The binder, an antibody Fv, covers a surface of glutathione peroxidase from Rhodoferax made up of a short helix, several strands and the surrounding loops. All structures and effects described here come from computational prediction, and real binding may differ.

Target sequence: MNDTTQRPELPDHLSIDARSPFYNAAVFQHDIGIRFNGKERTDVEEYCISEGWVKVPAGKTRDRHGKPLLIKVKGTVEAYYS

Starting design: VH: DVQLQESGPGLVKPSQSLSLTCSVTGYKFSVFQLYNWIRQFPGNKLEWMGYIRYNGDTFYNPSLKNRVSITRDTSKNQFFLKLNSVTAEDTARYYCTRGPGPPFYWGQGTLVTVSA VL: DIVMTQSQKFMSTSVGDRVSITCKASQNIYKNLAWYQQKPGQSPKLLIYSYDTRNTGVPDRFTGSGSGTDFTLTINNMKSEDLADYFCQQGYDGPTTFGAGTKLELK

A model of the two together, with the target as the first chain:
Amino acid sequence: MNDTTQRPELPDHLSIDARSPFYNAAVFQHDIGIRFNGKERTDVEEYCISEGWVKVPAGKTRDRHGKPLLIKVKGTVEAYYS
Amino acid sequence: DVQLQESGPGLVKPSQSLSLTCSVTGYKFSVFQLYNWIRQFPGNKLEWMGYIRYNGDTFYNPSLKNRVSITRDTSKNQFFLKLNSVTAEDTARYYCTRGPGPPFYWGQGTLVTVSA
Amino acid sequence: DIVMTQSQKFMSTSVGDRVSITCKASQNIYKNLAWYQQKPGQSPKLLIYSYDTRNTGVPDRFTGSGSGTDFTLTINNMKSEDLADYFCQQGYDGPTTFGAGTKLELK
Repeated sequence: MNDTTQRPELPDHLSIDARSPFYNAAVFQHDIGIRFNGKERTDVEEYCISEGWVKVPAGKTRDRHGKPLLIKVKGTVEAYYS
Repeated sequence: DVQLQESGPGLVKPSQSLSLTCSVTGYKFSVFQLYNWIRQFPGNKLEWMGYIRYNGDTFYNPSLKNRVSITRDTSKNQFFLKLNSVTAEDTARYYCTRGPGPPFYWGQGTLVTVSA
Repeated sequence: DIVMTQSQKFMSTSVGDRVSITCKASQNIYKNLAWYQQKPGQSPKLLIYSYDTRNTGVPDRFTGSGSGTDFTLTINNMKSEDLADYFCQQGYDGPTTFGAGTKLELK
């Protein structure tokens, strides 16, 4: 359990999209870093560690809500509190 | 501790551009944080102007159309507001903010008056 | 755009009272509602996020409740330091938007 810290355990699956069921504002109070295939990424909008992928912008194309269209990229994901 | 501080000219002439800097201390830019500009008009109405993300991606309030641009310099822990073609209706207190959706951290705000 | 309506611009109250401030969204925003407190000469401070979760350091006399479109900020045992403007804010879709604010005043 996370009884000794104020930071929740980082979820296996997390999204910054407020419309996603994987959005978690409490977790996002803390700064989170993402390494993908061993390299820091600054463009990650969603990740899943167990399935091994991140979602990142697919260029400049936008959806109907004005947000970037995303592509899923498979690889090794590490999430950590910064 | 995270702190944000706005800086820039407090007086801008009509038809010119308003330019502000937000300096962030305590933490570097982070992938899941949104770096916003929000302004508060006389009478207390709050208007979100837009944000920039760590990767440079921006999202702007459509009500501002093509007048607003937001940029950042991650090496200096700063982000910037430019608002073009200002009028007296752009007179407001301008805040820079940081948060994952709702702004958790707000600067003190800087008053910008647009006047001849 | 999602319109956030705070129907009362002013509310008169007394120390010790239970005060409820309401906010209505023009469409379902699920849990994506935040409450801010702003005292004269200060920037807004986040009180509640995700409609019912208190931010760090916020006294437990502040509670958030509601569902989908209708949200309430309740202050139990009102204190003089709670006299301020209160704003709701949605972050669900489109440009983020704020209510027009509710000012708490002493009777």

H: and L: mark the binder's heavy and light chains, each numbered sequentially, and residues without a prefix belong to the target. Each variant is compared with the parent sequence, the best design up to that point.

H:Ser30, in CDR-H1, rests against Asp31. Is the H:Ser30 to His variant predicted to bind more tightly or more loosely than the parent sequence?

Result: More loosely. Histidine keeps the Asp31 contact, packs on Ile32 and hydrogen bonds to its backbone. However, H:Phe32 and H:Arg53 stop packing on Glu45, and H:Arg53 loses its hydrogen bond to the Val44 backbone. The larger side chain may unsettle its neighbours.

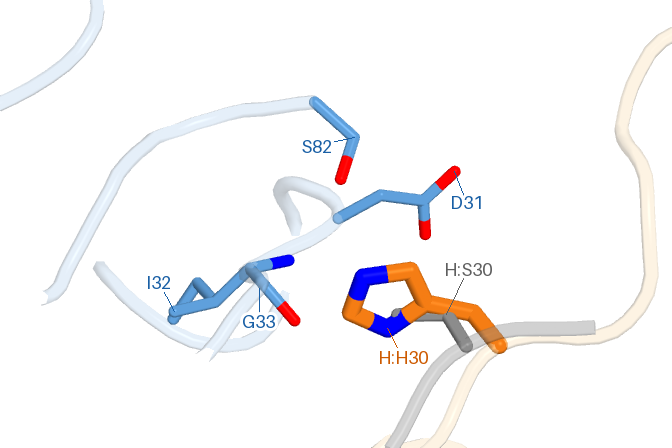
H:Ser30 to His beside Asp31 and Ile32, with the old side chain gray, the new one orange and target residues blue. Dashes in these pictures mark polar contacts in a single prediction; the text counts only contacts that most of the models share.

L:Asp93, in CDR-L3, forms a salt bridge with Arg19 and a hydrogen bond with His65. Does L:Asp93 to Phe improve the modelled fit?

Result: No, predicted binding worsens. The ring lies against His65 but makes neither polar interaction. Despite some new heavy-chain contacts, nonpolar packing seems a poor exchange for pairing with arginine.

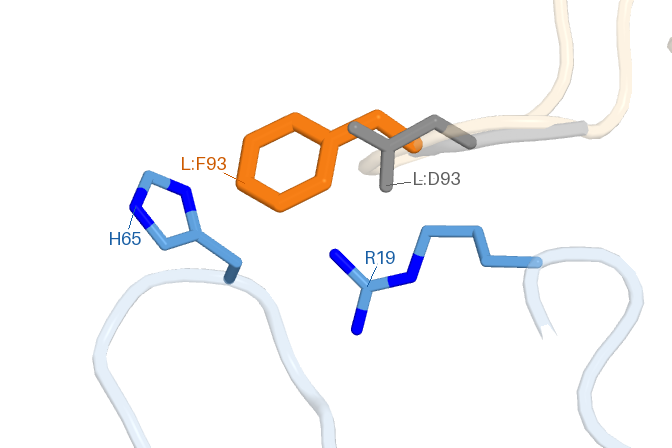
L:Asp93 to Phe, with Arg19 and His65.

H:Pro100, in CDR-H3, sits against Phe28 of the target helix. Gain, loss or no change from H:Pro100 to Trp?

Result: Essentially no predicted change. Tryptophan packs on Phe28 and Ile16 and hydrogen bonds to the Ile16 backbone. CDR-H1 gains some contacts, while packing on Asp43 and Glu45 is lost, so the changes may cancel.

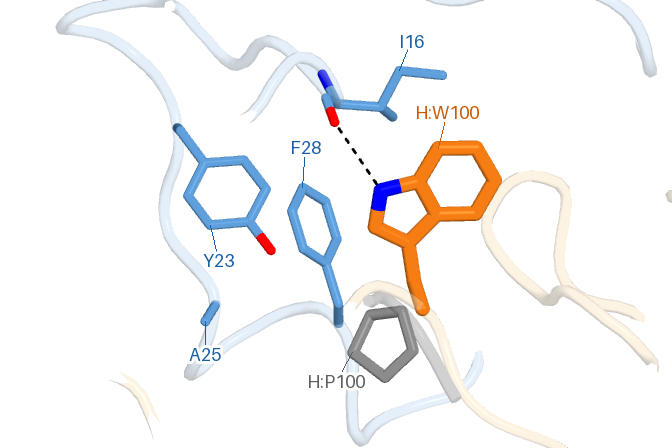
H:Pro100 to Trp, with Ile16, Tyr23, Ala25 and Phe28.

L:Gly91, in CDR-L3, only grazes Ala18. Should L:Gly91 to Asp tighten or loosen binding?

Result: It loosens predicted binding. Aspartate brushes Ala18 and Tyr23 without finding a charged partner. H:Phe29 gains contacts, but H:Phe32 slips off Ile34 and Val44. An unpaired charge here may shift how the whole Fv sits.

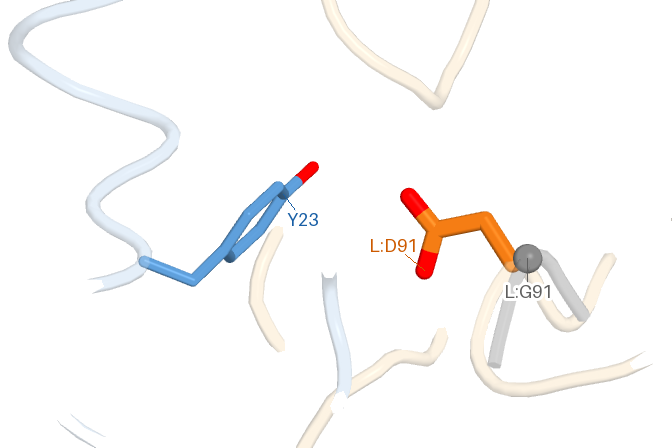
L:Gly91 to Asp, near Tyr23.

The parent sequence still has H:Ser30 against Asp31. Does H:Ser30 to Ala improve complementarity?

Result: Yes, predicted binding improves, and this variant becomes the parent sequence. Alanine touches Asp31 just as serine does, so the contacts do not explain the gain. Possibly a small side chain with no hydroxyl to desolvate sits more easily here.

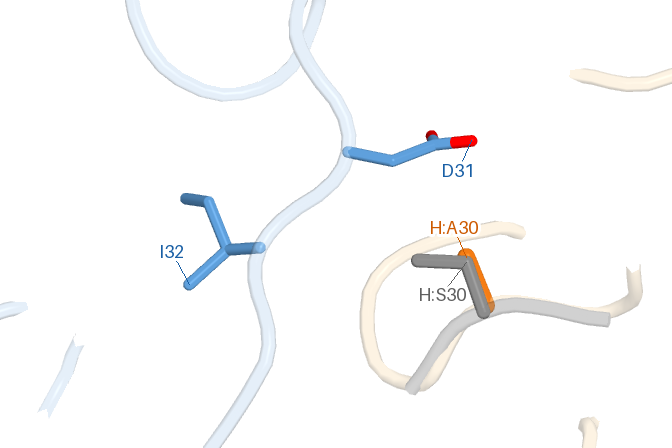
H:Ser30 to Ala, beside Asp31 and Ile32.

H:Arg98, at the base of CDR-H3, forms a salt bridge with Asp31. What is the expected effect of H:Arg98 to Tyr?

Result: A large predicted loss. Tyrosine makes no lasting contact with the target. H:Tyr27 picks up a hydrogen bond to Asp31, but H:Gln33 loses its own, and H:Phe32 leaves Val44 and Glu45. The charge pair probably helps position the heavy chain.

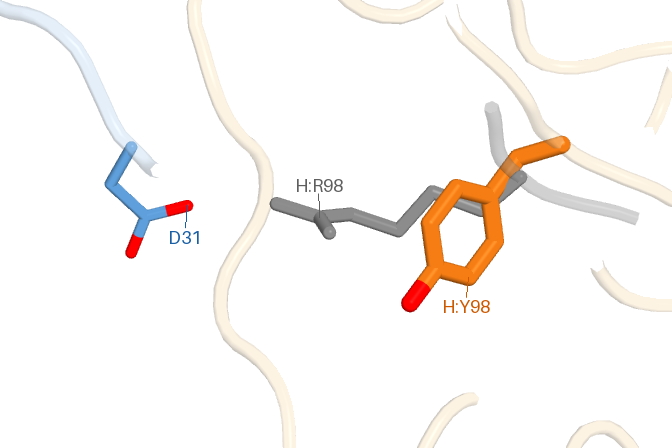
H:Arg98 to Tyr, with Asp31.

H:Phe32, in CDR-H1, nestles among Ile16, Phe28, Ile32, Ile34, Val44 and Glu45. Is the H:Phe32 to Arg variant a tighter or a looser binder?

Result: Far looser, by prediction. The variant cannot be placed reliably on the target, so its contacts are unknown. Trading an aromatic ring for a charge in this largely hydrophobic pocket probably removes a central anchor.

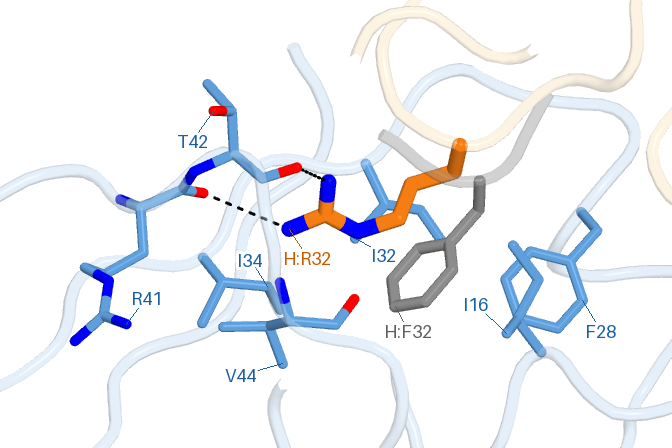
H:Phe32 to Arg, with Ile16, Phe28, Ile32, Ile34 and Val44.

H:Ala30 lies against Asp31. Does H:Ala30 to Val make for a better fit?

Result: No, predicted binding worsens sharply. Valine still touches Asp31, but the H:Gln33 hydrogen bond to that residue disappears, as do the L:Asp93 salt bridge with Arg19 and the H:Phe59 contact with Lys67. Taken with histidine, this suggests limited room, with branching close to the backbone especially awkward.

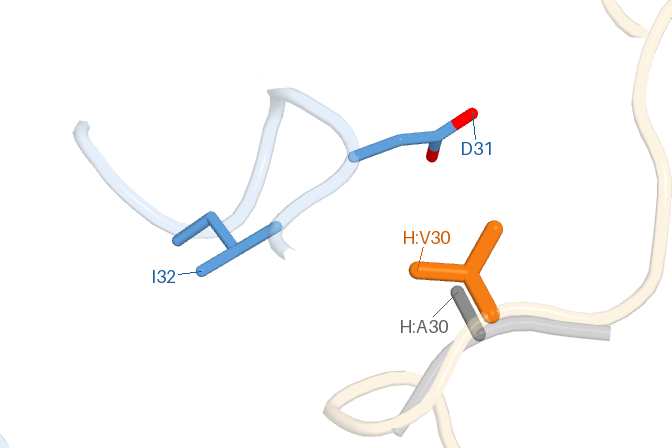
H:Ala30 to Val, beside Asp31 and Ile32.

H:Asn55, in CDR-H2, leans on the loop residues Thr42 and Asp43. Gain, loss or no change from H:Asn55 to Ser?

Result: A predicted gain, and the substitution joins H:Ala30 in the parent sequence. Serine touches only Asp43, and H:Gln33 loses its hydrogen bond to Asp31. The contacts offer no explanation, though a shorter side chain may sit more comfortably against this loop.

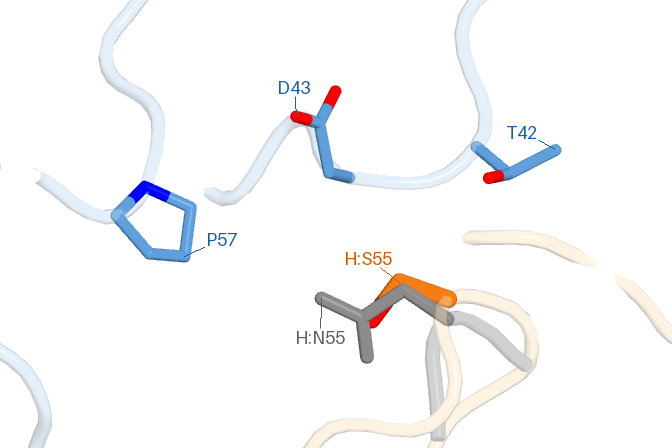
H:Asn55 to Ser, with Thr42 and Asp43.

H:Phe59, in CDR-H2, covers Gly66 and Lys67 in another target loop. Does H:Phe59 to Tyr bind more tightly or more loosely?

Result: Neither, as predicted affinity roughly matches the parent sequence. Tyrosine keeps the packing and adds a hydrogen bond to the His65 backbone. That bond may be worth little more than the bonds to water it replaces.

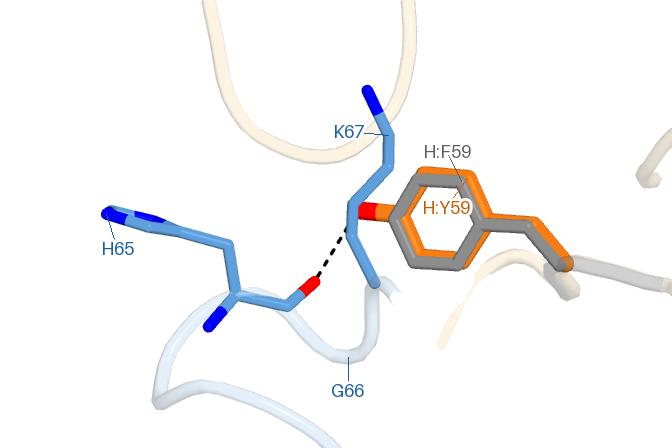
H:Phe59 to Tyr, with His65, Gly66 and Lys67.

H:Pro100 still meets the target at Phe28. Does H:Pro100 to Ala improve complementarity?

Result: Yes, modelled binding improves, and the substitution is carried forward. Alanine packs on Ile16 and Phe28, and its backbone hydrogen bonds to Tyr23. H:Phe32 reaches Leu14, H:Gln33 regains Asp31, and H:Arg53 trades packing on Glu45 for Ile16. Removing proline frees a backbone NH and relaxes the loop. Tryptophan does that too without a benefit, so small size probably also matters.

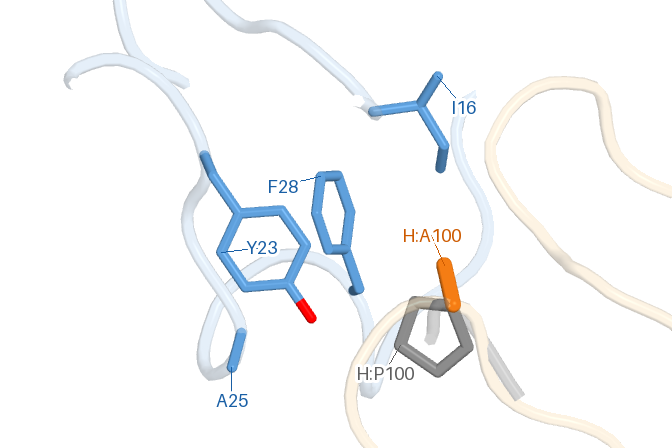
H:Pro100 to Ala, with Ile16, Tyr23, Ala25 and Phe28.

L:Tyr49, a framework residue, lies across Ala25, Ala26 and Gln29 of the helix and hydrogen bonds to Gln29. Does L:Tyr49 to Ser bring a gain, a loss or no change?

Result: A predicted loss. Serine makes only a glancing contact with Ala25. H:Phe32 also loses Leu14 and Tyr47, and H:Gln33 loses its bond to the Phe28 backbone. Serine keeps a hydroxyl but appears to lack the reach and broad face needed to brace the helix.

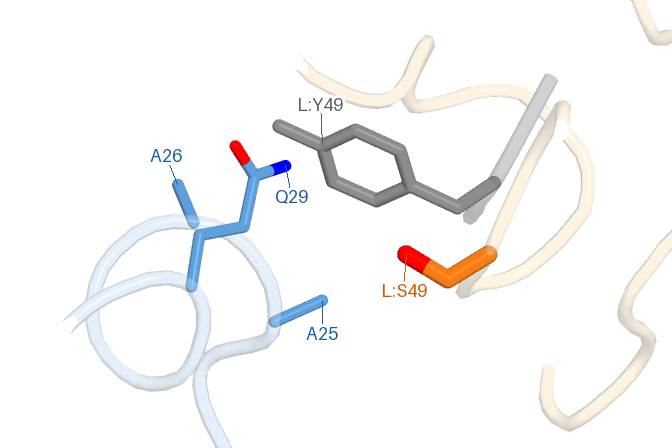
L:Tyr49 to Ser, with Ala25, Ala26 and Gln29.

L:Thr56, in CDR-L2, touches Thr5 near the target's N-terminus. Is the L:Thr56 to Arg variant tighter or looser?

Result: Neither, with computed affinity about the same. Arginine forms no persistent target contact, which suggests that the Thr5 contact contributes little.

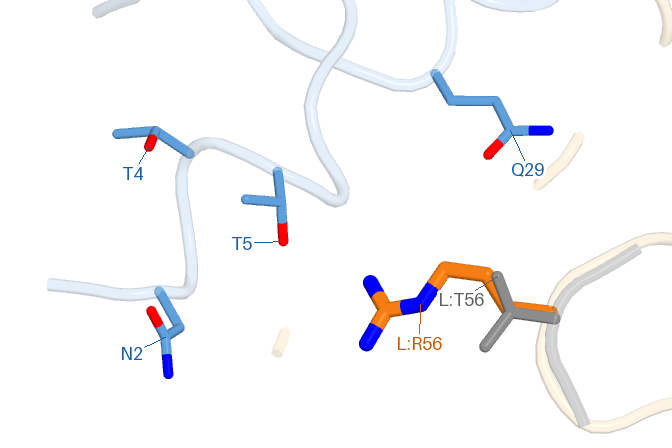
L:Thr56 to Arg, near Thr4, Thr5 and Gln29.

In the parent sequence that now includes H:Ala100, H:Phe59 still rests on Gly66 and Lys67. Does H:Phe59 to Tyr improve the fit in this setting?

Result: No, predicted binding is practically unchanged. The ring packs as before, the His65 hydrogen bond is absent this time, and H:Phe32 loses Ile32. With or without that bond, the hydroxyl seems to add little.

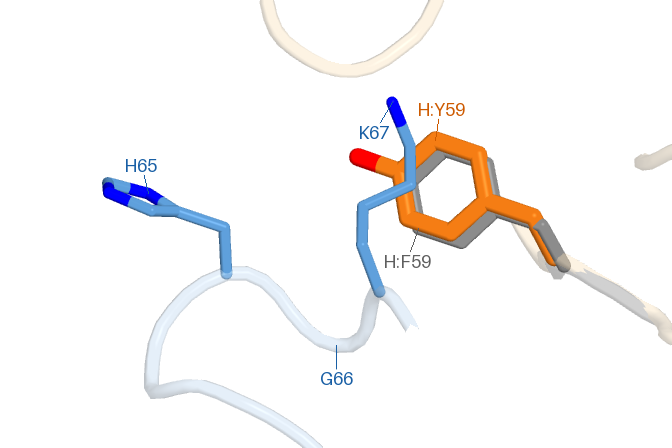
H:Phe59 to Tyr, beside His65, Gly66 and Lys67.

L:Thr56 remains against Thr5. Gain, loss or no change from L:Thr56 to Tyr?

Result: No appreciable change is predicted. Like arginine, tyrosine finds no stable partner on the target. The position probably lies at the exposed rim of the interface.

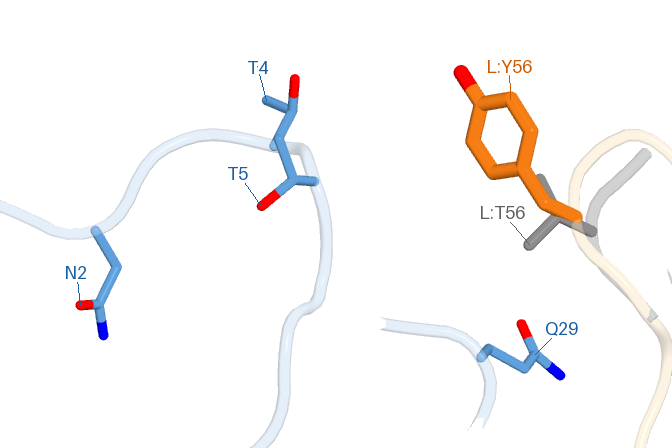
L:Thr56 to Tyr, near Thr4, Thr5 and Gln29.

The best design overall combines H:Ser30 to Ala, H:Asn55 to Ser and H:Pro100 to Ala. It has a confidently modelled interface and is predicted to bind far better than the starting design.

Final design: VH: DVQLQESGPGLVKPSQSLSLTCSVTGYKFAVFQLYNWIRQFPGNKLEWMGYIRYSGDTFYNPSLKNRVSITRDTSKNQFFLKLNSVTAEDTARYYCTRGAGPPFYWGQGTLVTVSA VL: DIVMTQSQKFMSTSVGDRVSITCKASQNIYKNLAWYQQKPGQSPKLLIYSYDTRNTGVPDRFTGSGSGTDFTLTINNMKSEDLADYFCQQGYDGPTTFGAGTKLELK

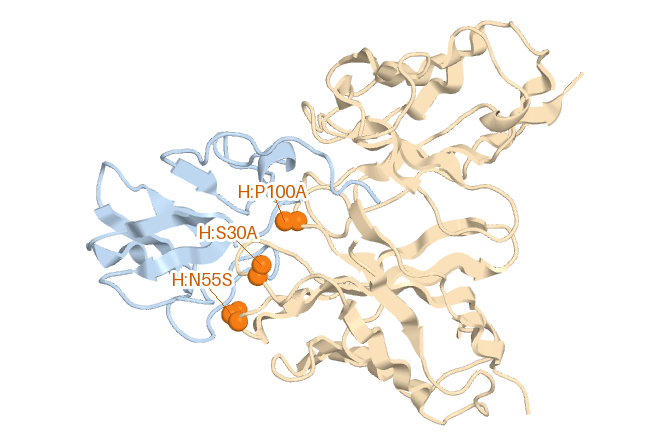
The whole final complex, with the target pale blue, the binder pale orange and the side chains that differ from the start as orange spheres.

Against this target, the predictions favor an aromatic anchor at H:32, filling the pocket lined by Leu14, Ile16, Phe28, Ile32, Ile34, Val44 and Tyr47. Around it they favor arginine at H:98 paired with Asp31, aspartate at L:93 paired with Arg19, and tyrosine at L:49 across the helix. The salt bridges from H:Arg53 to Glu45 and from H:Asp57 to Arg62 also persist, though no variant tests them.

Beside these anchors, small side chains fare best: alanine at H:30 and H:100, serine at H:55, and glycine rather than aspartate at L:91. H:59 accepts phenylalanine or tyrosine, and L:56 tolerates threonine, arginine or tyrosine. The predictions argue against putting a charge in the hydrophobic pocket, replacing the paired charges with aromatic rings, shortening L:Tyr49, or placing a bulky or branched residue at H:30. They also give little reward for an added contact when it comes at the expense of neighbouring ones.